The starting design is a nanobody with no settled place on its target, an AMP-binding enzyme C-terminal domain-containing protein from bacteria. The modelling finds no convincing way to seat one against the other. Every structure here, and the direction of every change in binding, comes from computation and has not been checked by measurement.

Target sequence: MCGRKGHRVDAETGTLYTVACEAVFNMHPAVRRSALVGVVREGVTTPLICVERVKQTTIKNGRLTKELLEIARSHDHTRTIDTVLYHPSFPVDVRHNAKIFREKLAEWASKKLASRQASAHP

Starting nanobody: QVQLQESGGGLVQAGGSLRLSCAASGSNLGLNKAGWYRQAPGKQREFVAISLGGQSVVAGSVKGRFTISRDNAKNTVYLQMNSLEPEDTAVYYCNVYHQGTNYWGQGTQVTVSA

Residues are numbered sequentially along each chain, without an antibody numbering scheme. Each round makes substitutions in the incumbent, the best design so far, and is judged against it.

## Round 1: position 100

The binder's CDR3 receives G100→N, at a glycine with no known partner. The predicted effect is negative. The nanobody still has no reliable placement, so contacts cannot explain the decline.

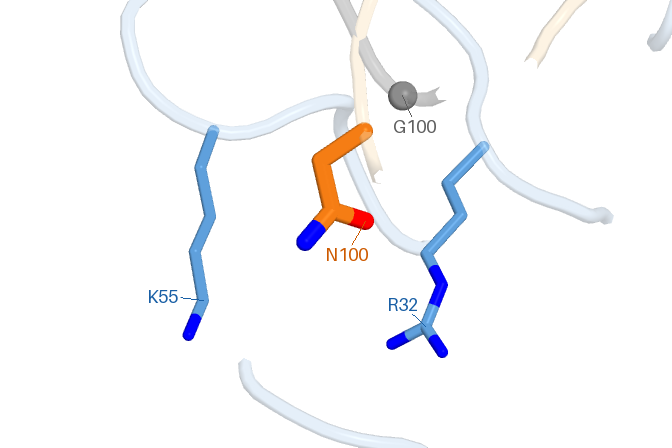
G100→N near target R32 and K55, with the old side chain gray, the new one orange and target residues blue. In every panel, a dashed line is a polar contact in that particular model; the description keeps to bonds found in a majority of the models.

## Round 2: positions 50 and 97

I50→L + Y97→F makes conservative changes in CDR2 and CDR3, where neither old residue has contacts to assign. The pair is predicted to be deleterious. The complex remains undefined, and the starting design stays.

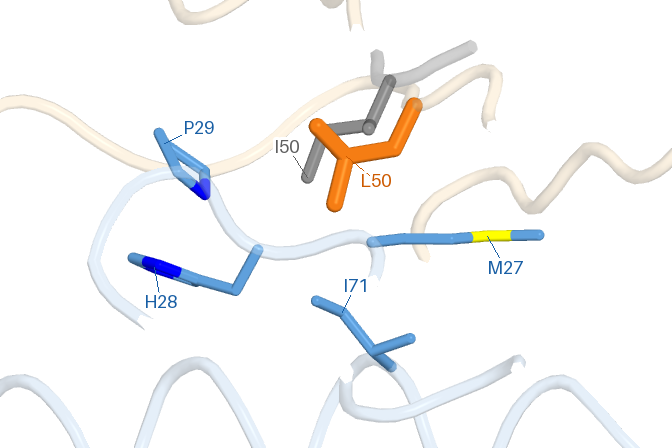
I50→L with target M27, H28, P29 and I71.

## Round 3: positions 57 and 102

V57→S + N102→L puts a small polar residue in CDR2 and a hydrophobic one in CDR3, again at positions without established partners. The predicted effect is strongly positive, and this becomes the incumbent.

A defined interface now appears. Binder S57 rests against target I71 and hydrogen-bonds to S74, both helical residues, while binder L102 lies against P29 in a target loop. A hydroxyl suits serine and a hydrocarbon suits the proline ring, so either substitution, or both, could be anchoring the complex.

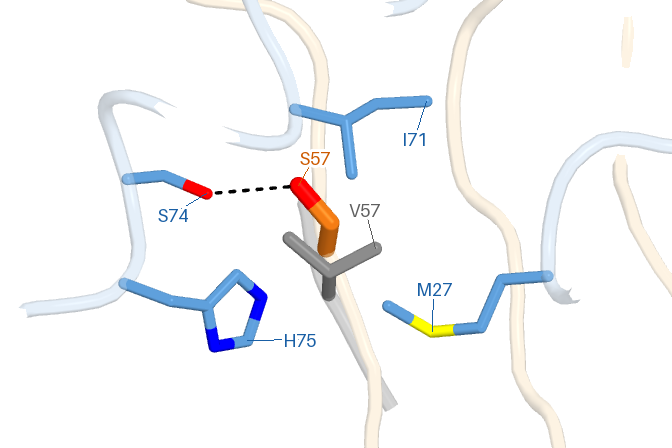
V57→S with target M27, I71, S74 and H75.

## Round 4: positions 52 and 57

L52→Y + S57→A changes CDR2, where the leucine contacts target N26 and M27 and the serine contacts I71 and S74. This is predicted to be deleterious.

Tyrosine keeps the leucine's partners, and binder I50 gains contact with target H28 and P29. Alanine still touches I71 but has no hydroxyl for S74. That lost hydrogen bond is a plausible cost, though the tyrosine may contribute.

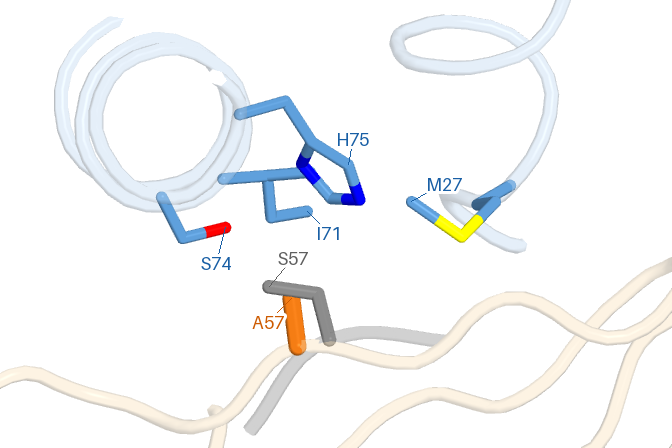
S57→A with target M27, I71, S74 and H75.

## Round 5: positions 56 and 97

In S56→G + Y97→D, the outgoing serine only grazes target M27 and H75, and the tyrosine leans on target V54. The predicted effect is strongly negative.

The binder can no longer be placed reliably. Aspartate may be a poor neighbour for the nonpolar V54, or glycine may loosen CDR2.

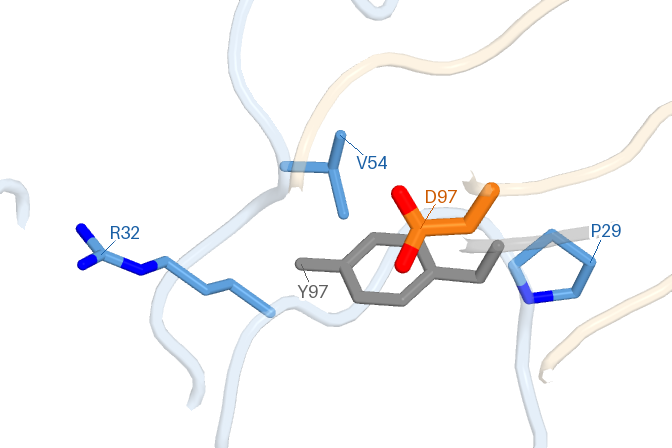
Y97→D with target P29, R32 and V54.

## Round 6: positions 52 and 56

L52→T + S56→D replaces the CDR2 leucine beside target N26 and M27, along with the serine that skims M27 and H75. Together they are predicted to be strongly deleterious.

No dependable arrangement survives. A shorter side chain and a new negative charge may both sit badly around the target's hydrophobic methionine.

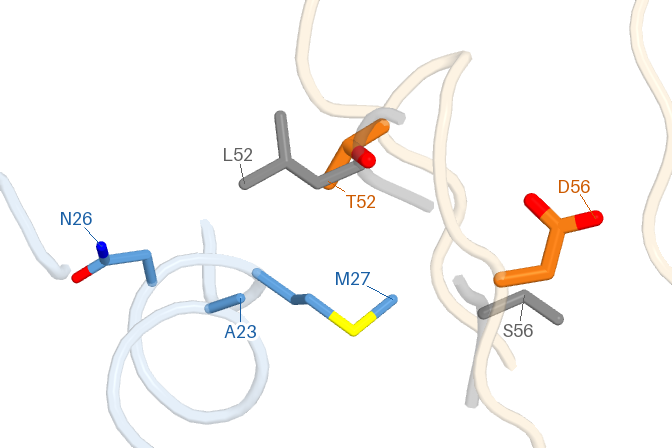
L52→T + S56→D with target A23, N26 and M27.

## Round 7: positions 97 and 100

Y97→R + G100→R adds positive charges to CDR3, where the tyrosine contacts target V54 and the glycine brushes it. Here the predicted effect is negative.

The nanobody shifts. Binder R97 hydrogen-bonds to the backbone of target N26, and R100 finds no lasting partner. Binder E46 gains a salt bridge to target R63, while binder L52 and Q55 reach target V24 and H75 respectively. However, binder K33 loses its hydrogen bonds to the N26 and H28 backbone and its packing against H28. The new contacts apparently do not make up for this.

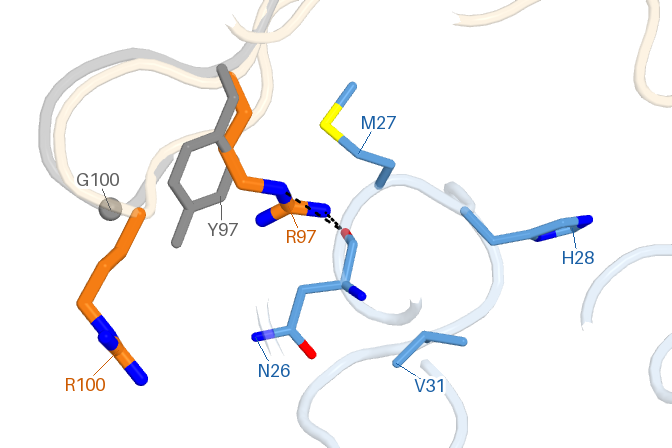
Y97→R + G100→R with target N26, M27, H28 and V31, the old binder laid onto the new pose.

## Round 8: position 50

I50→K changes a CDR2 isoleucine that nestles against target M27 and I71. The substitution is predicted to be strongly deleterious.

The modelled complex loses its definition. As a lone substitution, this is informative: burying a charge between hydrophobic side chains is probably too costly.

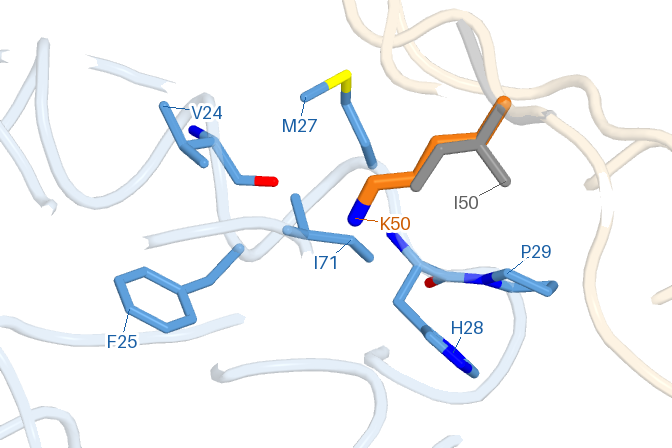
I50→K with target V24, F25, M27, H28, P29 and I71, the variant laid onto the earlier design's pose.

## Round 9: positions 57 and 102

S57→P + L102→F replaces the serine at target I71 and S74 and the leucine at target P29. The predicted effect is large and negative.

The binder's position becomes uncertain. Proline removes the hydroxyl and constrains the backbone, while phenylalanine adds bulk, and either could be responsible.

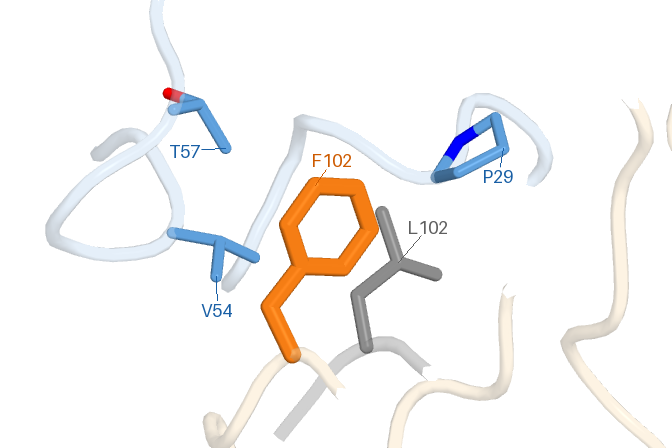
L102→F with target P29, V54 and T57.

## Round 10: position 100

G100→H adds a side chain where CDR3 only brushes target V54. It is predicted to be neutral, and the incumbent stays. Histidine makes the same glancing contact, suggesting that this position has room but little to grip for now.

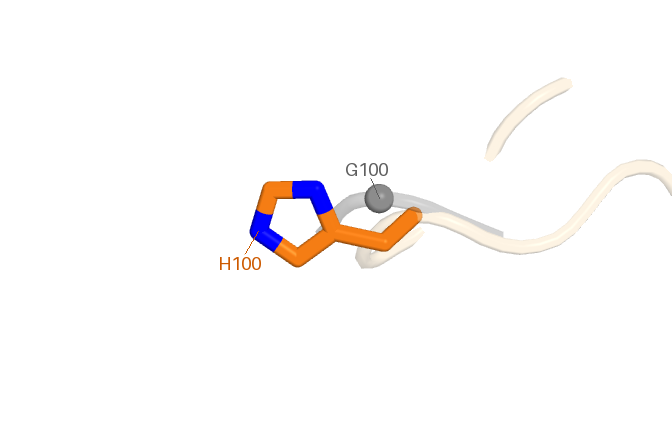
G100→H, with no target residue close enough to be drawn.

## Round 11: positions 56 and 95

S56→P + N95→E alters the CDR2 serine at the fringe of target M27 and H75, and a CDR3 asparagine touching target P29. The combination is predicted to be strongly deleterious.

No clear binding mode remains. Glutamate may bury an unpaired charge against P29, or the new proline may distort CDR2.

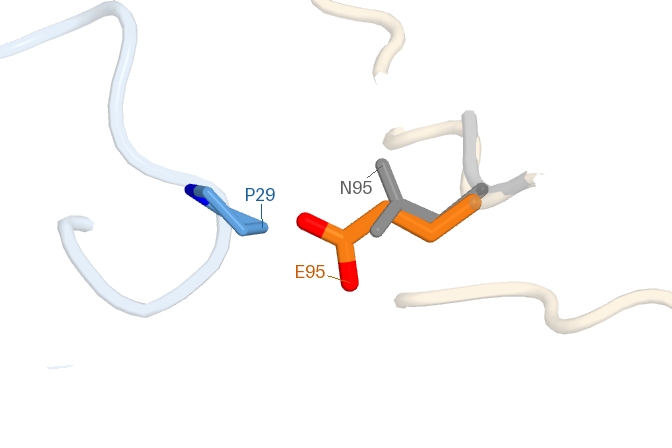
N95→E with target P29, the variant laid onto the earlier design's pose.

## Round 12: positions 55 and 100

Q55→R + G100→P changes a CDR2 glutamine touching target M27 and the glycine near target V54. The pair is predicted to be neutral and is not kept.

Arginine reaches target A23 as well as M27, and proline remains at the edge of V54. The extra reach brings no evident net gain.

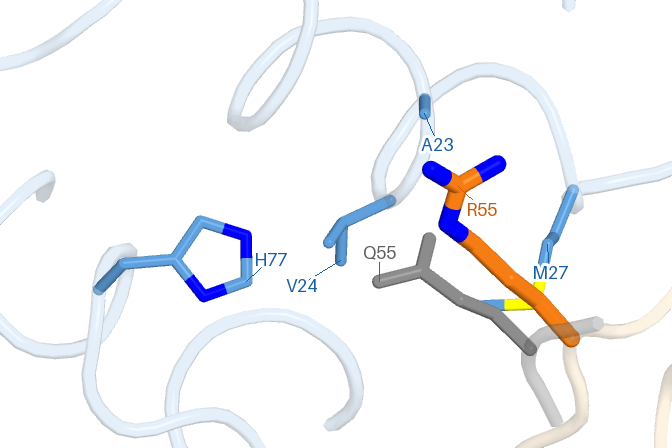
Q55→R with target A23, V24, M27 and H77.

## Round 13: positions 33 and 57

K33→Y + S57→D replaces the serine at target I71 and S74 and a well-connected CDR1 lysine. That lysine hydrogen-bonds to the backbone of target N26, H28 and V31 and lies along M27, H28 and P29. The predicted effect is strongly negative.

The nanobody has no trustworthy placement. A lysine's ammonium group can serve several backbone carbonyls at once, which tyrosine is unlikely to match. Aspartate next to I71 could also hurt.

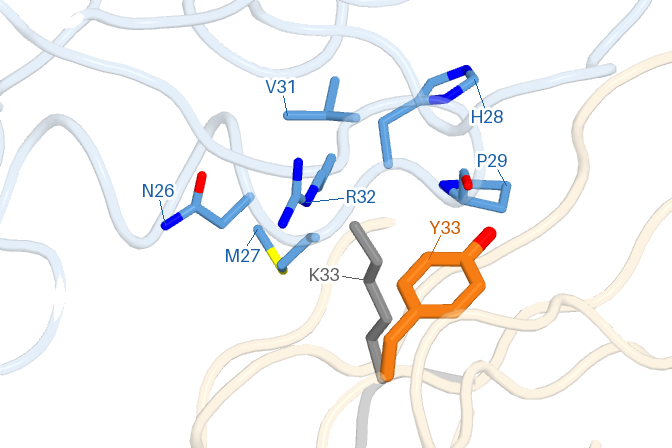
K33→Y with target N26, M27, H28, P29, V31 and R32, the variant laid onto the earlier design's pose.

## Round 14: positions 52 and 55

In L52→K + Q55→M, both outgoing CDR2 residues touch target M27, and the leucine also meets N26. This is predicted to be beneficial, and both substitutions are carried forward.

Binder K52 keeps contact with M27, while binder M55 spreads across target A23, V24, M27 and H75. A flexible, nonpolar side chain plausibly suits this largely hydrophobic helical surface, although the lysine's share of the gain is unknown.

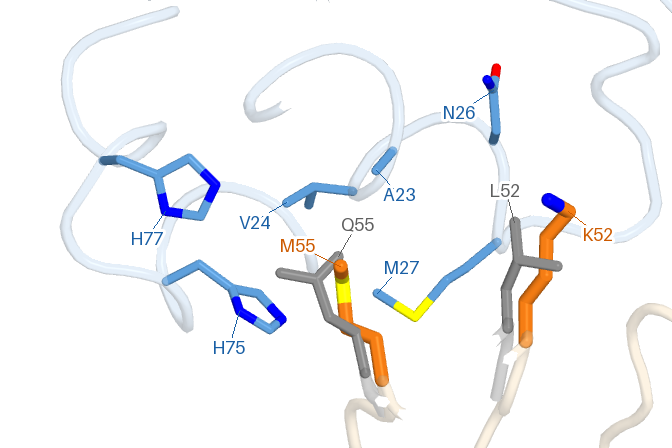
L52→K + Q55→M with target A23, V24, N26, M27, H75 and H77.

## Round 15: position 97

Y97→P replaces the CDR3 tyrosine resting on target V54. The predicted effect is positive, giving a new incumbent.

The proline meets target P29 instead, and binder I50 also reaches P29. Farther along CDR3, binder G100 forms a backbone-to-backbone hydrogen bond with target Q56, and binder T101 hydrogen-bonds to the same residue. Proline probably shapes CDR3 so that it can lie along this target loop.

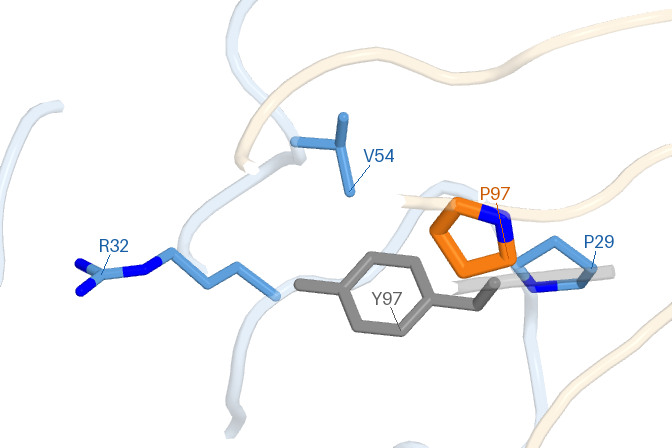
Y97→P with target P29, R32 and V54.

## Round 16: position 98

H98→S changes a CDR3 residue with no persistent hold on the target. It is predicted to be neutral, so histidine stays. Serine finds no regular partner either, consistent with a position outside the interface.

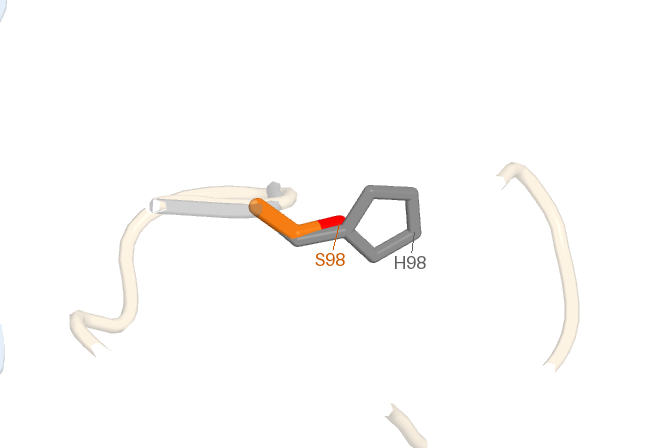
H98→S, with no target residue close enough to be drawn.

## Round 17: position 97

P97→L exchanges the proline touching target P29 for a more flexible hydrophobic residue. The predicted effect is strongly negative.

Leucine contacts target V54, as tyrosine did. Binder K33 and I50 lose touch with P29, and the backbone bond from binder G100 to target Q56 disappears. This supports the inference that proline's shape matters here more than hydrophobicity alone.

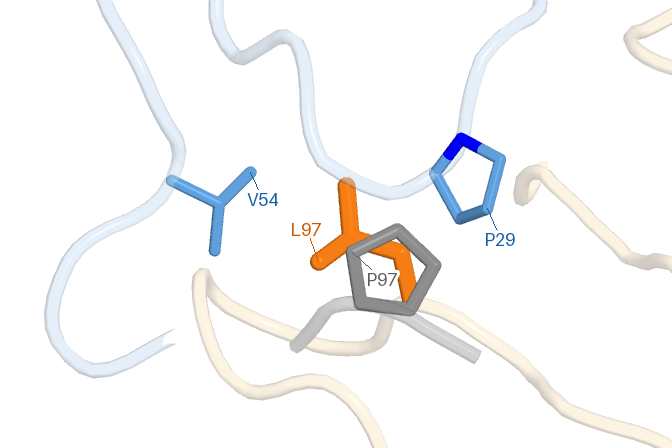
P97→L with target P29 and V54.

## Round 18: positions 31 and 100

L31→I + G100→N changes a CDR1 leucine with no consistent target contact and the CDR3 glycine, whose backbone now bonds with that of target K55 and Q56. The pair is predicted to be beneficial and becomes the incumbent.

Binder I31 remains disengaged. Binder N100 preserves the backbone pairing, adds a hydrogen bond to the K55 backbone and rests against that residue. Asparagine's predicted effect was negative in round 1, so it may help only once CDR3 lies along the target loop. An indirect contribution from I31 cannot be excluded.

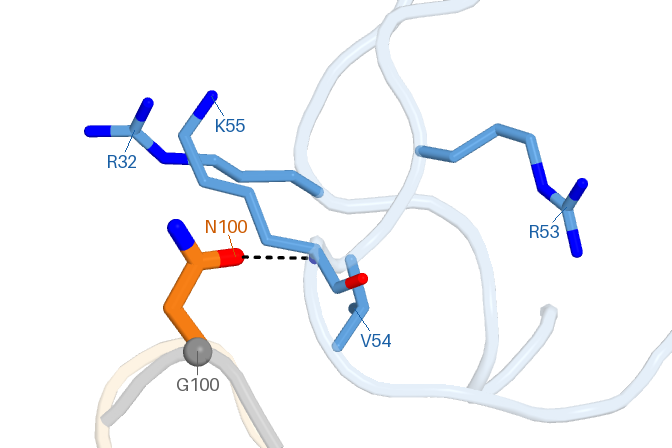
G100→N with target R32, R53, V54 and K55.

## Round 19: positions 101 and 102

T101→F + L102→F puts aromatic rings in CDR3. The threonine touches and hydrogen-bonds to target Q56, while the leucine contacts target P29, A30 and T57 and pairs its backbone with Q56. The change is predicted to be strongly deleterious.

Binder F101 touches target K55 and Q56, F102 keeps the leucine's packing partners, and N100 reaches target R32. But positions 100, 101 and 102 all lose their hydrogen bonds to Q56. N100 also loses its added bond to the K55 backbone, and binder W104 leaves target I59. The bulky rings probably pry the loops apart.

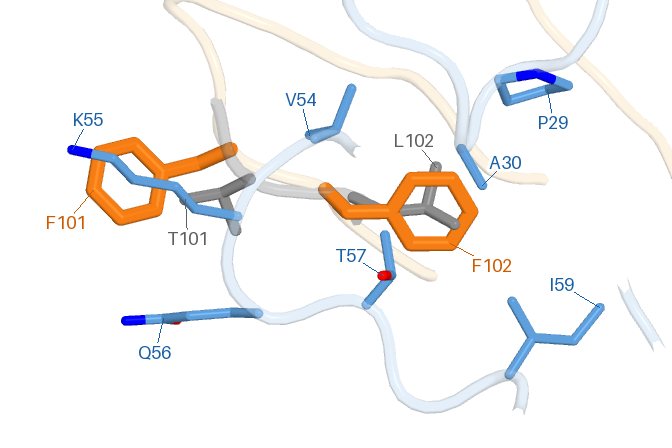
T101→F + L102→F with target P29, A30, V54, K55, Q56, T57 and I59.

## The final design

The best design is the round 18 incumbent, carrying L31→I + L52→K + Q55→M + V57→S + Y97→P + G100→N + N102→L. Its predicted improvement over the start is large, and its interface is modelled with confidence.

Final nanobody: QVQLQESGGGLVQAGGSLRLSCAASGSNLGINKAGWYRQAPGKQREFVAISKGGMSSVAGSVKGRFTISRDNAKNTVYLQMNSLEPEDTAVYYCNVPHQNTLYWGQGTQVTVSA

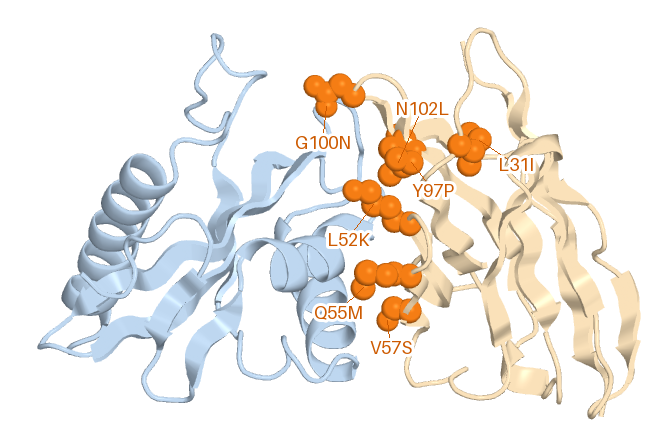
The whole final complex, with the target pale blue, the binder pale orange and side chains that differ from the start as orange spheres.

## What this target wants

The predictions favor nonpolar cover for the patch around target M27, P29 and I71. Binder I50 spans it, M55 extends it to target A23 and V24, and P97 and L102 sit against P29, as does the uncharged N95. They also favor keeping polar anchors: a lysine at binder 33 for the backbone of target N26, H28 and V31, and a small hydroxyl at binder 57 for target S74.

In CDR3, the favored arrangement is a proline at 97 followed by modest polar residues at 100 and 101, hydrogen-bonding along target K55 and Q56. Framework residues, untested here, complete the modelled interface. Binder Y37 bonds to target H28 and E67, Q44 to R63 and the G60 backbone to E70, while binder F47 covers target E67, E70 and I71, and W104 meets I59.

The clearest things to avoid are a charge at binder 50 and loss of the proline at 97. Paired substitutions also caution against acidic residues at 56, 57, 95 or 97, replacing K33, and aromatic bulk at 101 and 102. In these predictions, extra contacts do not pay when they cost the hydrogen bonds to the target's backbone.